The starting design was a helical minibinder of 79 residues that rested mainly by its first helix against DNA-directed RNA polymerase V subunit 5A from Arabidopsis thaliana.

Target sequence: MEVKGKETASVLCLSKYVDLSSEESHRYYLARRNGLQMLRDRGYEVSDEDINLSLHDFRTVYGERPDVDRLRISALHRSDSTKKVKIVFFGTSMVKVNAIRSVVADILSQETITGLILVLQNHVTNQALKAIELFSFKVEIFQITDLLVNITKHSLKPQHQVLNDEEKTTLLKKFSIEEKQLPRISKKDAIVRYYGLEKGQVVKVNYRGELTESHVAFRCVW

Starting design: MTLEEQLERLAFIDDVLDFLEDEAGLTKSERDYLESYIDAGLMEGFIEQARRYYEEKMGKSSEEFDKELERIARIVKSR

Here is the predicted structure of the unmutated complex.
Amino acid sequence: MEVKGKETASVLCLSKYVDLSSEESHRYYLARRNGLQMLRDRGYEVSDEDINLSLHDFRTVYGERPDVDRLRISALHRSDSTKKVKIVFFGTSMVKVNAIRSVVADILSQETITGLILVLQNHVTNQALKAIELFSFKVEIFQITDLLVNITKHSLKPQHQVLNDEEKTTLLKKFSIEEKQLPRISKKDAIVRYYGLEKGQVVKVNYRGELTESHVAFRCVW
Amino acid sequence: MTLEEQLERLAFIDDVLDFLEDEAGLTKSERDYLESYIDAGLMEGFIEQARRYYEEKMGKSSEEFDKELERIARIVKSR
């Protein structure tokens, strides 16, 4: 039976809203915490207070149905104070050009940024994807489900280390090879996306076998 | 075109497509077809085909579609 009068539905809706609020706030909590870890791992300054916030305290500060605008993260790079990144969370609506324009206009009215990370819960339109490419700063897109776990903490995955330019040059010279001769790793790879790597950057992958020799592979982002 | 003009153009296209989906029942394949005009740089063609979908699906006139386009353009520019 479908009740249109709302009173019986109101009791069911209230219970449903409480359950949805718990799941919603938990989802934002996980994604925000993992986003902070990701920025720290990329070399950005992230406070221990922020990254270690418990789920309970998160809900106290931000609520059971957080306003996504309050969840934004800003960070300066530890070694280059001209590099500033911002993480912006979106709700469950499809992301259109006007949403991108609004967020970017709001940010740029207050500060200069060199990178923007968008965390979405729905599809983004083709026009919005095109709009993102027009900005002078780098824009990255994650689905919130990508940030519910930290893939770098998975015990079954090999360890990854990003080479800086000097380390890359030394590697290429040591083996008398060119960048194009390195095995490839896709820009779409979860590790490449976690570190925000660009074409030409090199990742050192450490494979460790308990009873076998460990070995190292180098892969170039393509 | 300036950055703002490029963003306004993309927002306008987005909102025309959204309007047709929400009000006229434009299908995903029809949306993809319209977007192929944009991808080809054929803005006038996009508008022309969008008008035909509006007329066919809603049973309304070209003049009524033009009024909707003007409304959408004003909203996009006001942002």

All structures and outcomes described here were computed, from predicted complexes assessed at their interface, and none was measured.

On helix 1, the binder's Leu3, Gln6, Leu7, Leu10 and Ala11 covered a hydrophobic patch formed by target Val97, Ala131, Leu134 and Phe135. Further along, binder Asp14, Asp15 and Asp18 made polar contacts around target Lys96, Asn98 and Thr125. From helix 2, Glu35 hydrogen-bonded to target Asn126 and Gln127, and Asp39 paired with target Lys130. This was the first incumbent, the best design so far, on which substitutions were made.

The first design combined p.Gln6Ala and p.Asp18Glu in helix 1. Gln6 had leaned on target Leu134, and Asp18 had formed a salt bridge with target Lys96. Predicted binding was greatly reduced, and no reliable pose emerged. Alanine may have covered too little of the leucine, or the longer acid may have misplaced its charge.

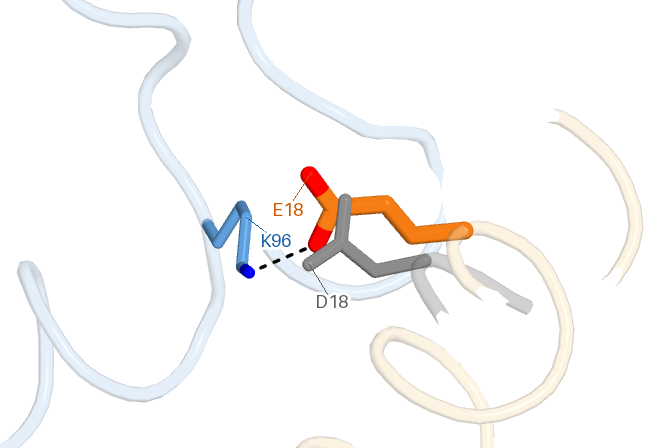
The p.Asp18Glu site beside target Lys96, with the old side chain gray, the new one orange and the target blue. Only one of the repeated predictions is pictured each time, with dashes for its possible hydrogen bonds; the discussion ignores those that don't recur across predictions.

Next came p.Leu7Gln and p.Ile38Gln. Leu7 had nestled among target Arg101, Ala131, Leu134 and Phe135, while Ile38 on helix 2 only grazed target Gln127 and Lys130. The pair was predicted to be very harmful and was dropped. The binder could not be placed with confidence, plausibly because burying an amide in a hydrophobic patch leaves its hydrogen bonds unsatisfied.

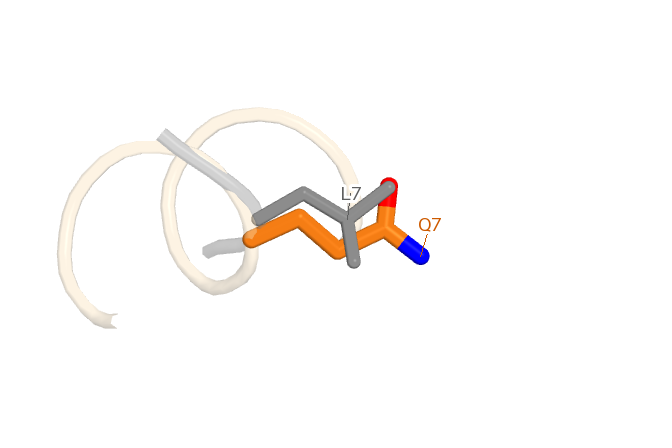
The p.Leu7Gln site, with the old binder laid onto the new pose.

The same positions changed in p.Leu7Pro and p.Ile38Tyr, joined by p.Val76Asp on helix 4, where the valine's backbone had hydrogen-bonded to target Arg101. The modelled interface deteriorated severely, leaving no dependable pose, and the starting design stayed. Proline lacks a backbone amide hydrogen and may have distorted helix 1 while removing the leucine's packing, though the other substitutions could share the blame.

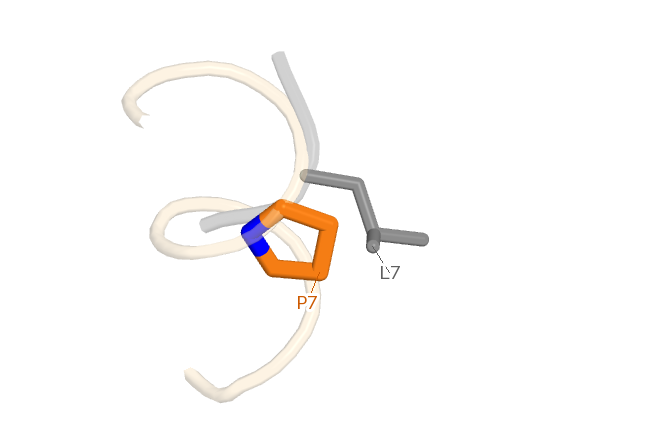
The p.Leu7Pro site, with the old binder superimposed on the new pose.

Near the C terminus, p.Glu64Asp was paired with p.Arg79Gln. Glu64 on helix 4 had no lasting target contact, and the terminal Arg79 brushed target Asn98 and Arg101. Predicted binding improved, making this the incumbent. Gln79 settled against target Asn98, while Asp64 stayed clear. Removing a positive charge near the target's arginine may have helped, although neither substitution was tested alone.

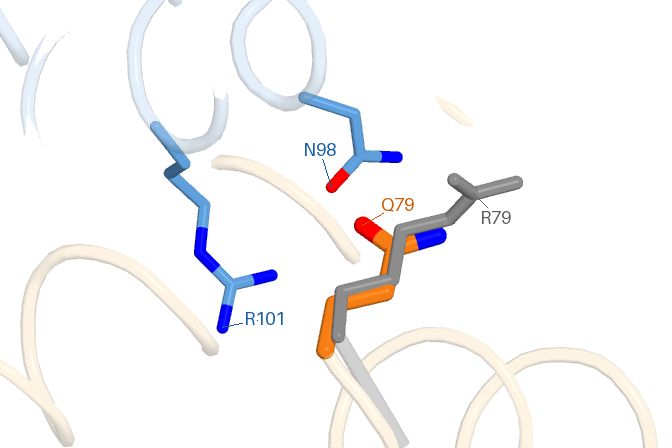
The p.Arg79Gln site with target Asn98 and Arg101.

The following design carried p.Asp14Glu and p.Ala24Gly, both in helix 1. In the incumbent, Asp14 hydrogen-bonded to target Thr125, Gln127 and the backbone of Val97, whereas Ala24 lay outside the interface. Together they were expected to reduce affinity sharply and were set aside. With no trustworthy pose, the cause was uncertain: the longer acid might have strained those bonds, or glycine might have loosened the helix.

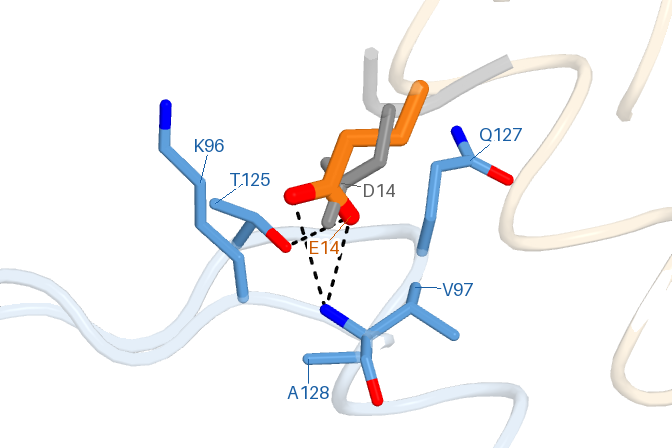
The p.Asp14Glu site with target Lys96, Val97, Thr125, Gln127 and Ala128.

Another design joined p.Asp14Glu to p.Glu55Met on helix 3 and to p.Ile75Glu and p.Ser78Ala on helix 4. Of the old residues, only the hydrogen-bonding Asp14 had steadily engaged the target. Predicted binding fell far below the incumbent's, and the binder's placement was unresolved. Suspicion fell on position 14, but the others could have acted through the binder's fold.

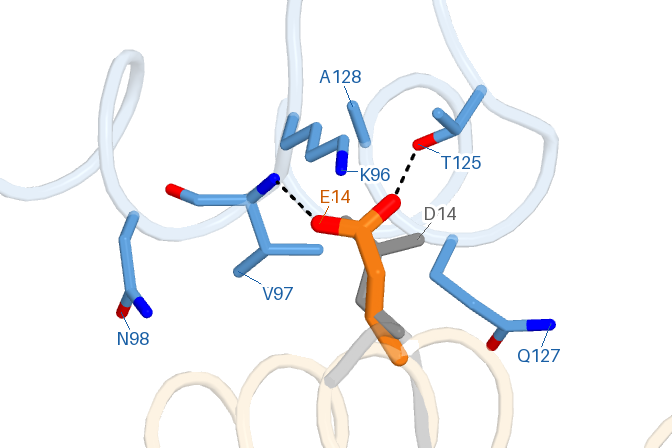
The p.Asp14Glu site among target Lys96, Val97, Asn98, Thr125 and Gln127.

Both ends of the chain changed with p.Leu3Ile and p.Gln79Ser. Leu3 had lain against target Leu134, and Gln79 against target Asn98. The modelled interface deteriorated, so neither was kept. Both new side chains only skimmed their partners, suggesting that isoleucine's earlier branching and serine's shortness each cost some reach.

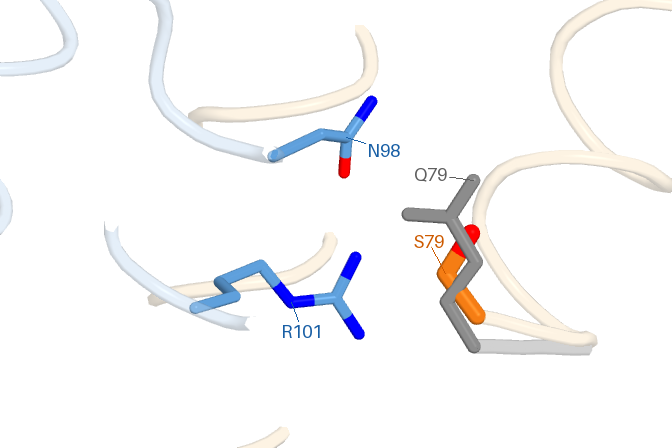
The p.Gln79Ser site with target Asn98 and Arg101.

Then p.Gln6Lys, p.Asp14Glu, p.Ala24Gly and p.Met43Phe were made together. Gln6 had touched target Leu134 and Asp14 had held its hydrogen bonds, while Ala24 and helix 3's Met43 had no regular target partner. Predicted binding improved greatly, and this design became the incumbent.

Lys6 still lay against target Leu134. Glu14 kept the bonds to target Thr125 and the Val97 backbone, touched Gln127 without bonding to it, and also reached Lys96. Binder Leu3 gained target Phe135 and binder Ile38 gained target Lys130, though some contacts were lost, including the bond from binder Asp15 to target Asn98. Since p.Asp14Glu with p.Ala24Gly had fared badly by themselves, the difference lay in Lys6, Phe43 or both. Perhaps they favored a slightly adjusted seating that accommodated glutamate.

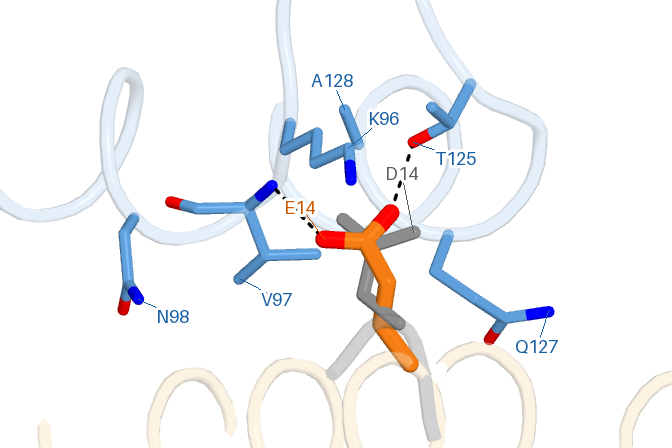
The p.Asp14Glu site surrounded by target Lys96, Val97, Asn98, Thr125 and Gln127.

The next design brought p.Leu7Ile, p.Leu10Ala, p.Met58Phe and p.Gln79Arg. Leu7 had contacted target Arg101, Val104, Ala131 and Leu134, and Leu10 target Val97, Lys130 and Ala131. Met58 on helix 3 was off the interface, and Gln79 by now only brushed it. Expected affinity dropped steeply, and the incumbent stood. Ile7 touched just target Arg101 and Phe135, and Ala10 just target Val97. Phe58 stayed clear, and Arg79 met target Asn98. Thinner coverage of the hydrophobic patch was the likeliest cause.

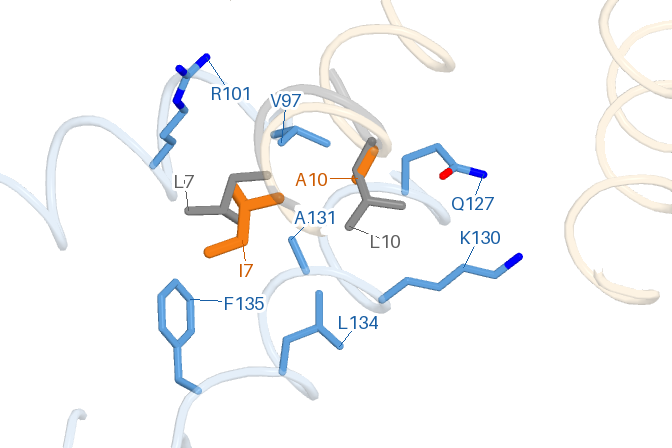
The p.Leu7Ile and p.Leu10Ala sites with target Val97, Arg101, Lys130, Ala131, Leu134 and Phe135.

In another design, p.Met1Ser accompanied the reversions p.Asp64Glu and p.Gln79Arg. The N-terminal Met1 and Asp64 had no stable target contacts, and Gln79 lightly touched target Asn98 and Arg101. The set was predicted to be slightly harmful and was not adopted. Arg79 grazed those residues and target Ser102, consistent with a mild penalty for positive charge here, though not proof of one.

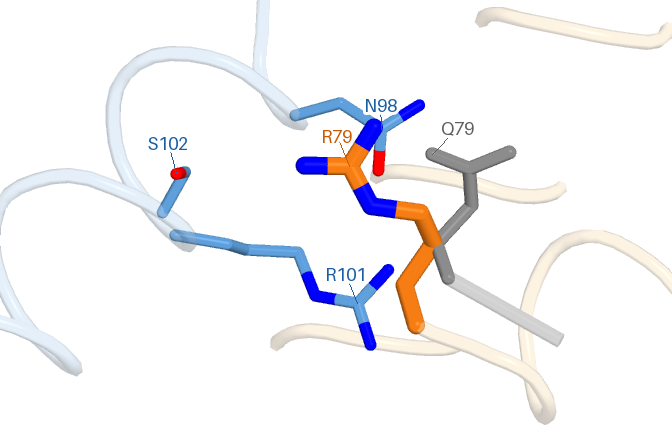
The p.Gln79Arg site with target Asn98, Arg101 and Ser102.

On helix 4, p.Ile75Glu and p.Lys77Arg replaced residues that had no persistent contact with the target. Predicted binding was essentially unchanged, and the incumbent was retained. The new side chains also stayed off the interface, which probably explains why they were tolerated despite small contact shifts elsewhere.

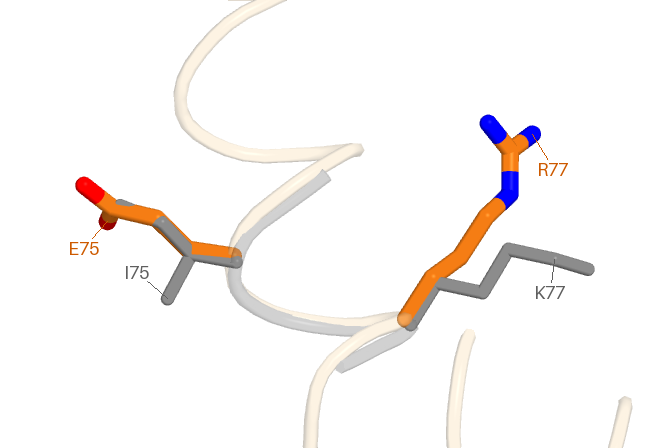
The binder's p.Ile75Glu and p.Lys77Arg sites.

The binding face received p.Leu7Gln, p.Ala11Phe, p.Glu14Gln and p.Asp39Glu. Leu7 had occupied the hydrophobic patch, Ala11 had fitted against target Val97 and Arg101, Glu14 had bonded to target Val97 and Thr125, and Asp39 had paired with target Lys130. The modelled interface deteriorated badly, and the design was discarded. The binder moved to a different surface, with Phe11 on target Val3 and Val11, Gln14 bonded to target Ser10, and Glu39 paired with target Arg33. Polarity at position 7, bulk at 11 and lost charge at 14 may each have disfavored the original site.

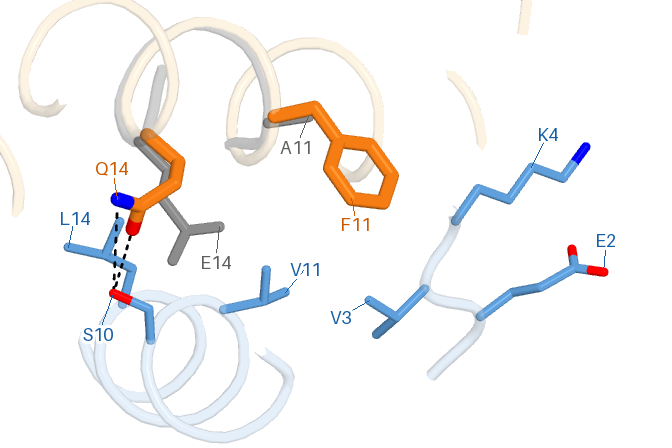
The p.Glu14Gln and p.Ala11Phe sites near target Glu2, Val3, Ser10, Val11 and Leu14, with the old binder laid onto the new pose.

The substitutions p.Lys6Gln and p.Glu14Asp restored starting residues. Lys6 had rested on target Leu134, and Glu14 had spanned target Lys96, Val97, Thr125 and Gln127. Predicted binding was probably reduced, so the incumbent remained. Asp14 regained its bond to target Gln127, but binder Leu3, Ala11 and Ile38 lost target Phe135, Arg101 and Lys130, respectively. This suggested that Lys6 and Glu14, as a pair, supported a better-packed arrangement.

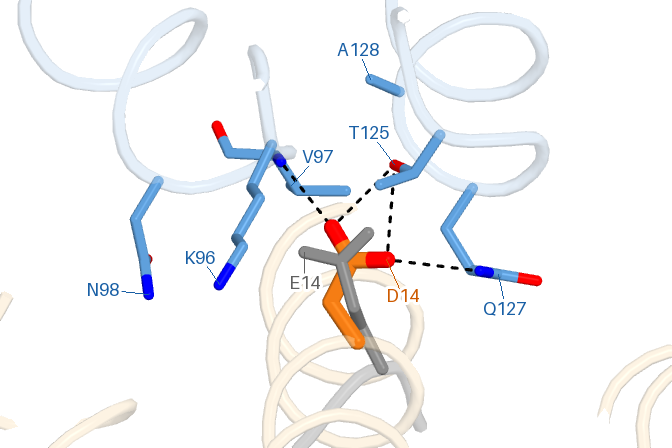
The p.Glu14Asp site with target Lys96, Val97, Asn98, Thr125 and Gln127.

A further design combined p.Phe19Leu, p.Tyr37Phe and p.Ser78Ala, on helices 1, 2 and 4. None of the old residues had consistently touched the target. The combination was expected to enhance affinity and became the incumbent. The contacts did not explain this: the new residues stayed off the interface, and binder Ala11 and Ile38 lost their packing against target Arg101 and Lys130. Better internal packing or alanine's preference for helices might have contributed.

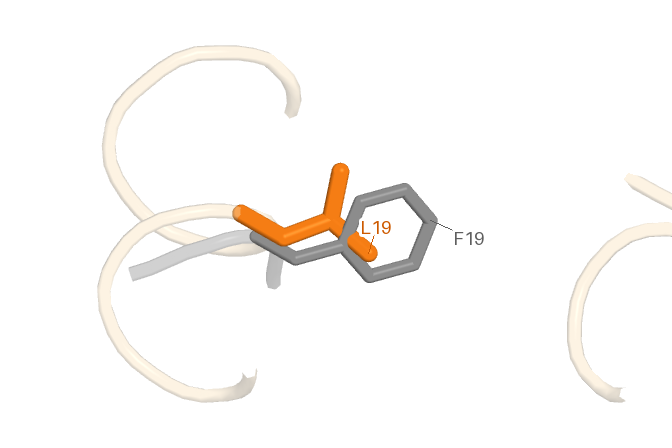
The binder's p.Phe19Leu site.

That design was the best overall, with a confidently modelled interface and far better predicted binding than the start. It carried p.Gln6Lys, p.Asp14Glu, p.Phe19Leu, p.Ala24Gly, p.Tyr37Phe, p.Met43Phe, p.Glu64Asp, p.Ser78Ala and p.Arg79Gln.

Final design: MTLEEKLERLAFIEDVLDLLEDEGGLTKSERDYLESFIDAGLFEGFIEQARRYYEEKMGKSSEDFDKELERIARIVKAQ

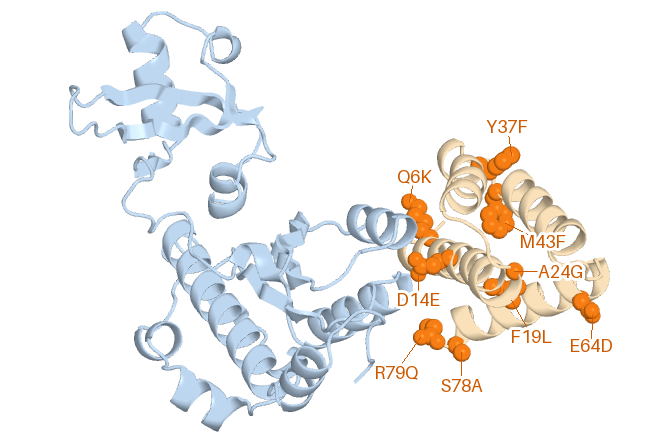
The whole final complex, with the target pale blue, the binder pale orange and side chains that differ from the start as orange spheres.

The predictions favored an intact first helix presenting leucines at binder positions 3, 7 and 10 and a small residue at 11 to the target's hydrophobic patch. They favored an acid at 14 for target Thr125 and the Val97 backbone, with glutamate succeeding only in designs that also held Lys6 and Phe43. Around this core, the best model kept binder Asp18 and Asp39 opposite target Lys96 and Lys130, binder Glu35 at target Asn126, and a neutral Gln79 beside target Asn98. Designs with polar residues or proline at 7, shortened or rebranched leucines, or bulk at 11 were disfavored, although each of these substitutions was seen only in combination with others.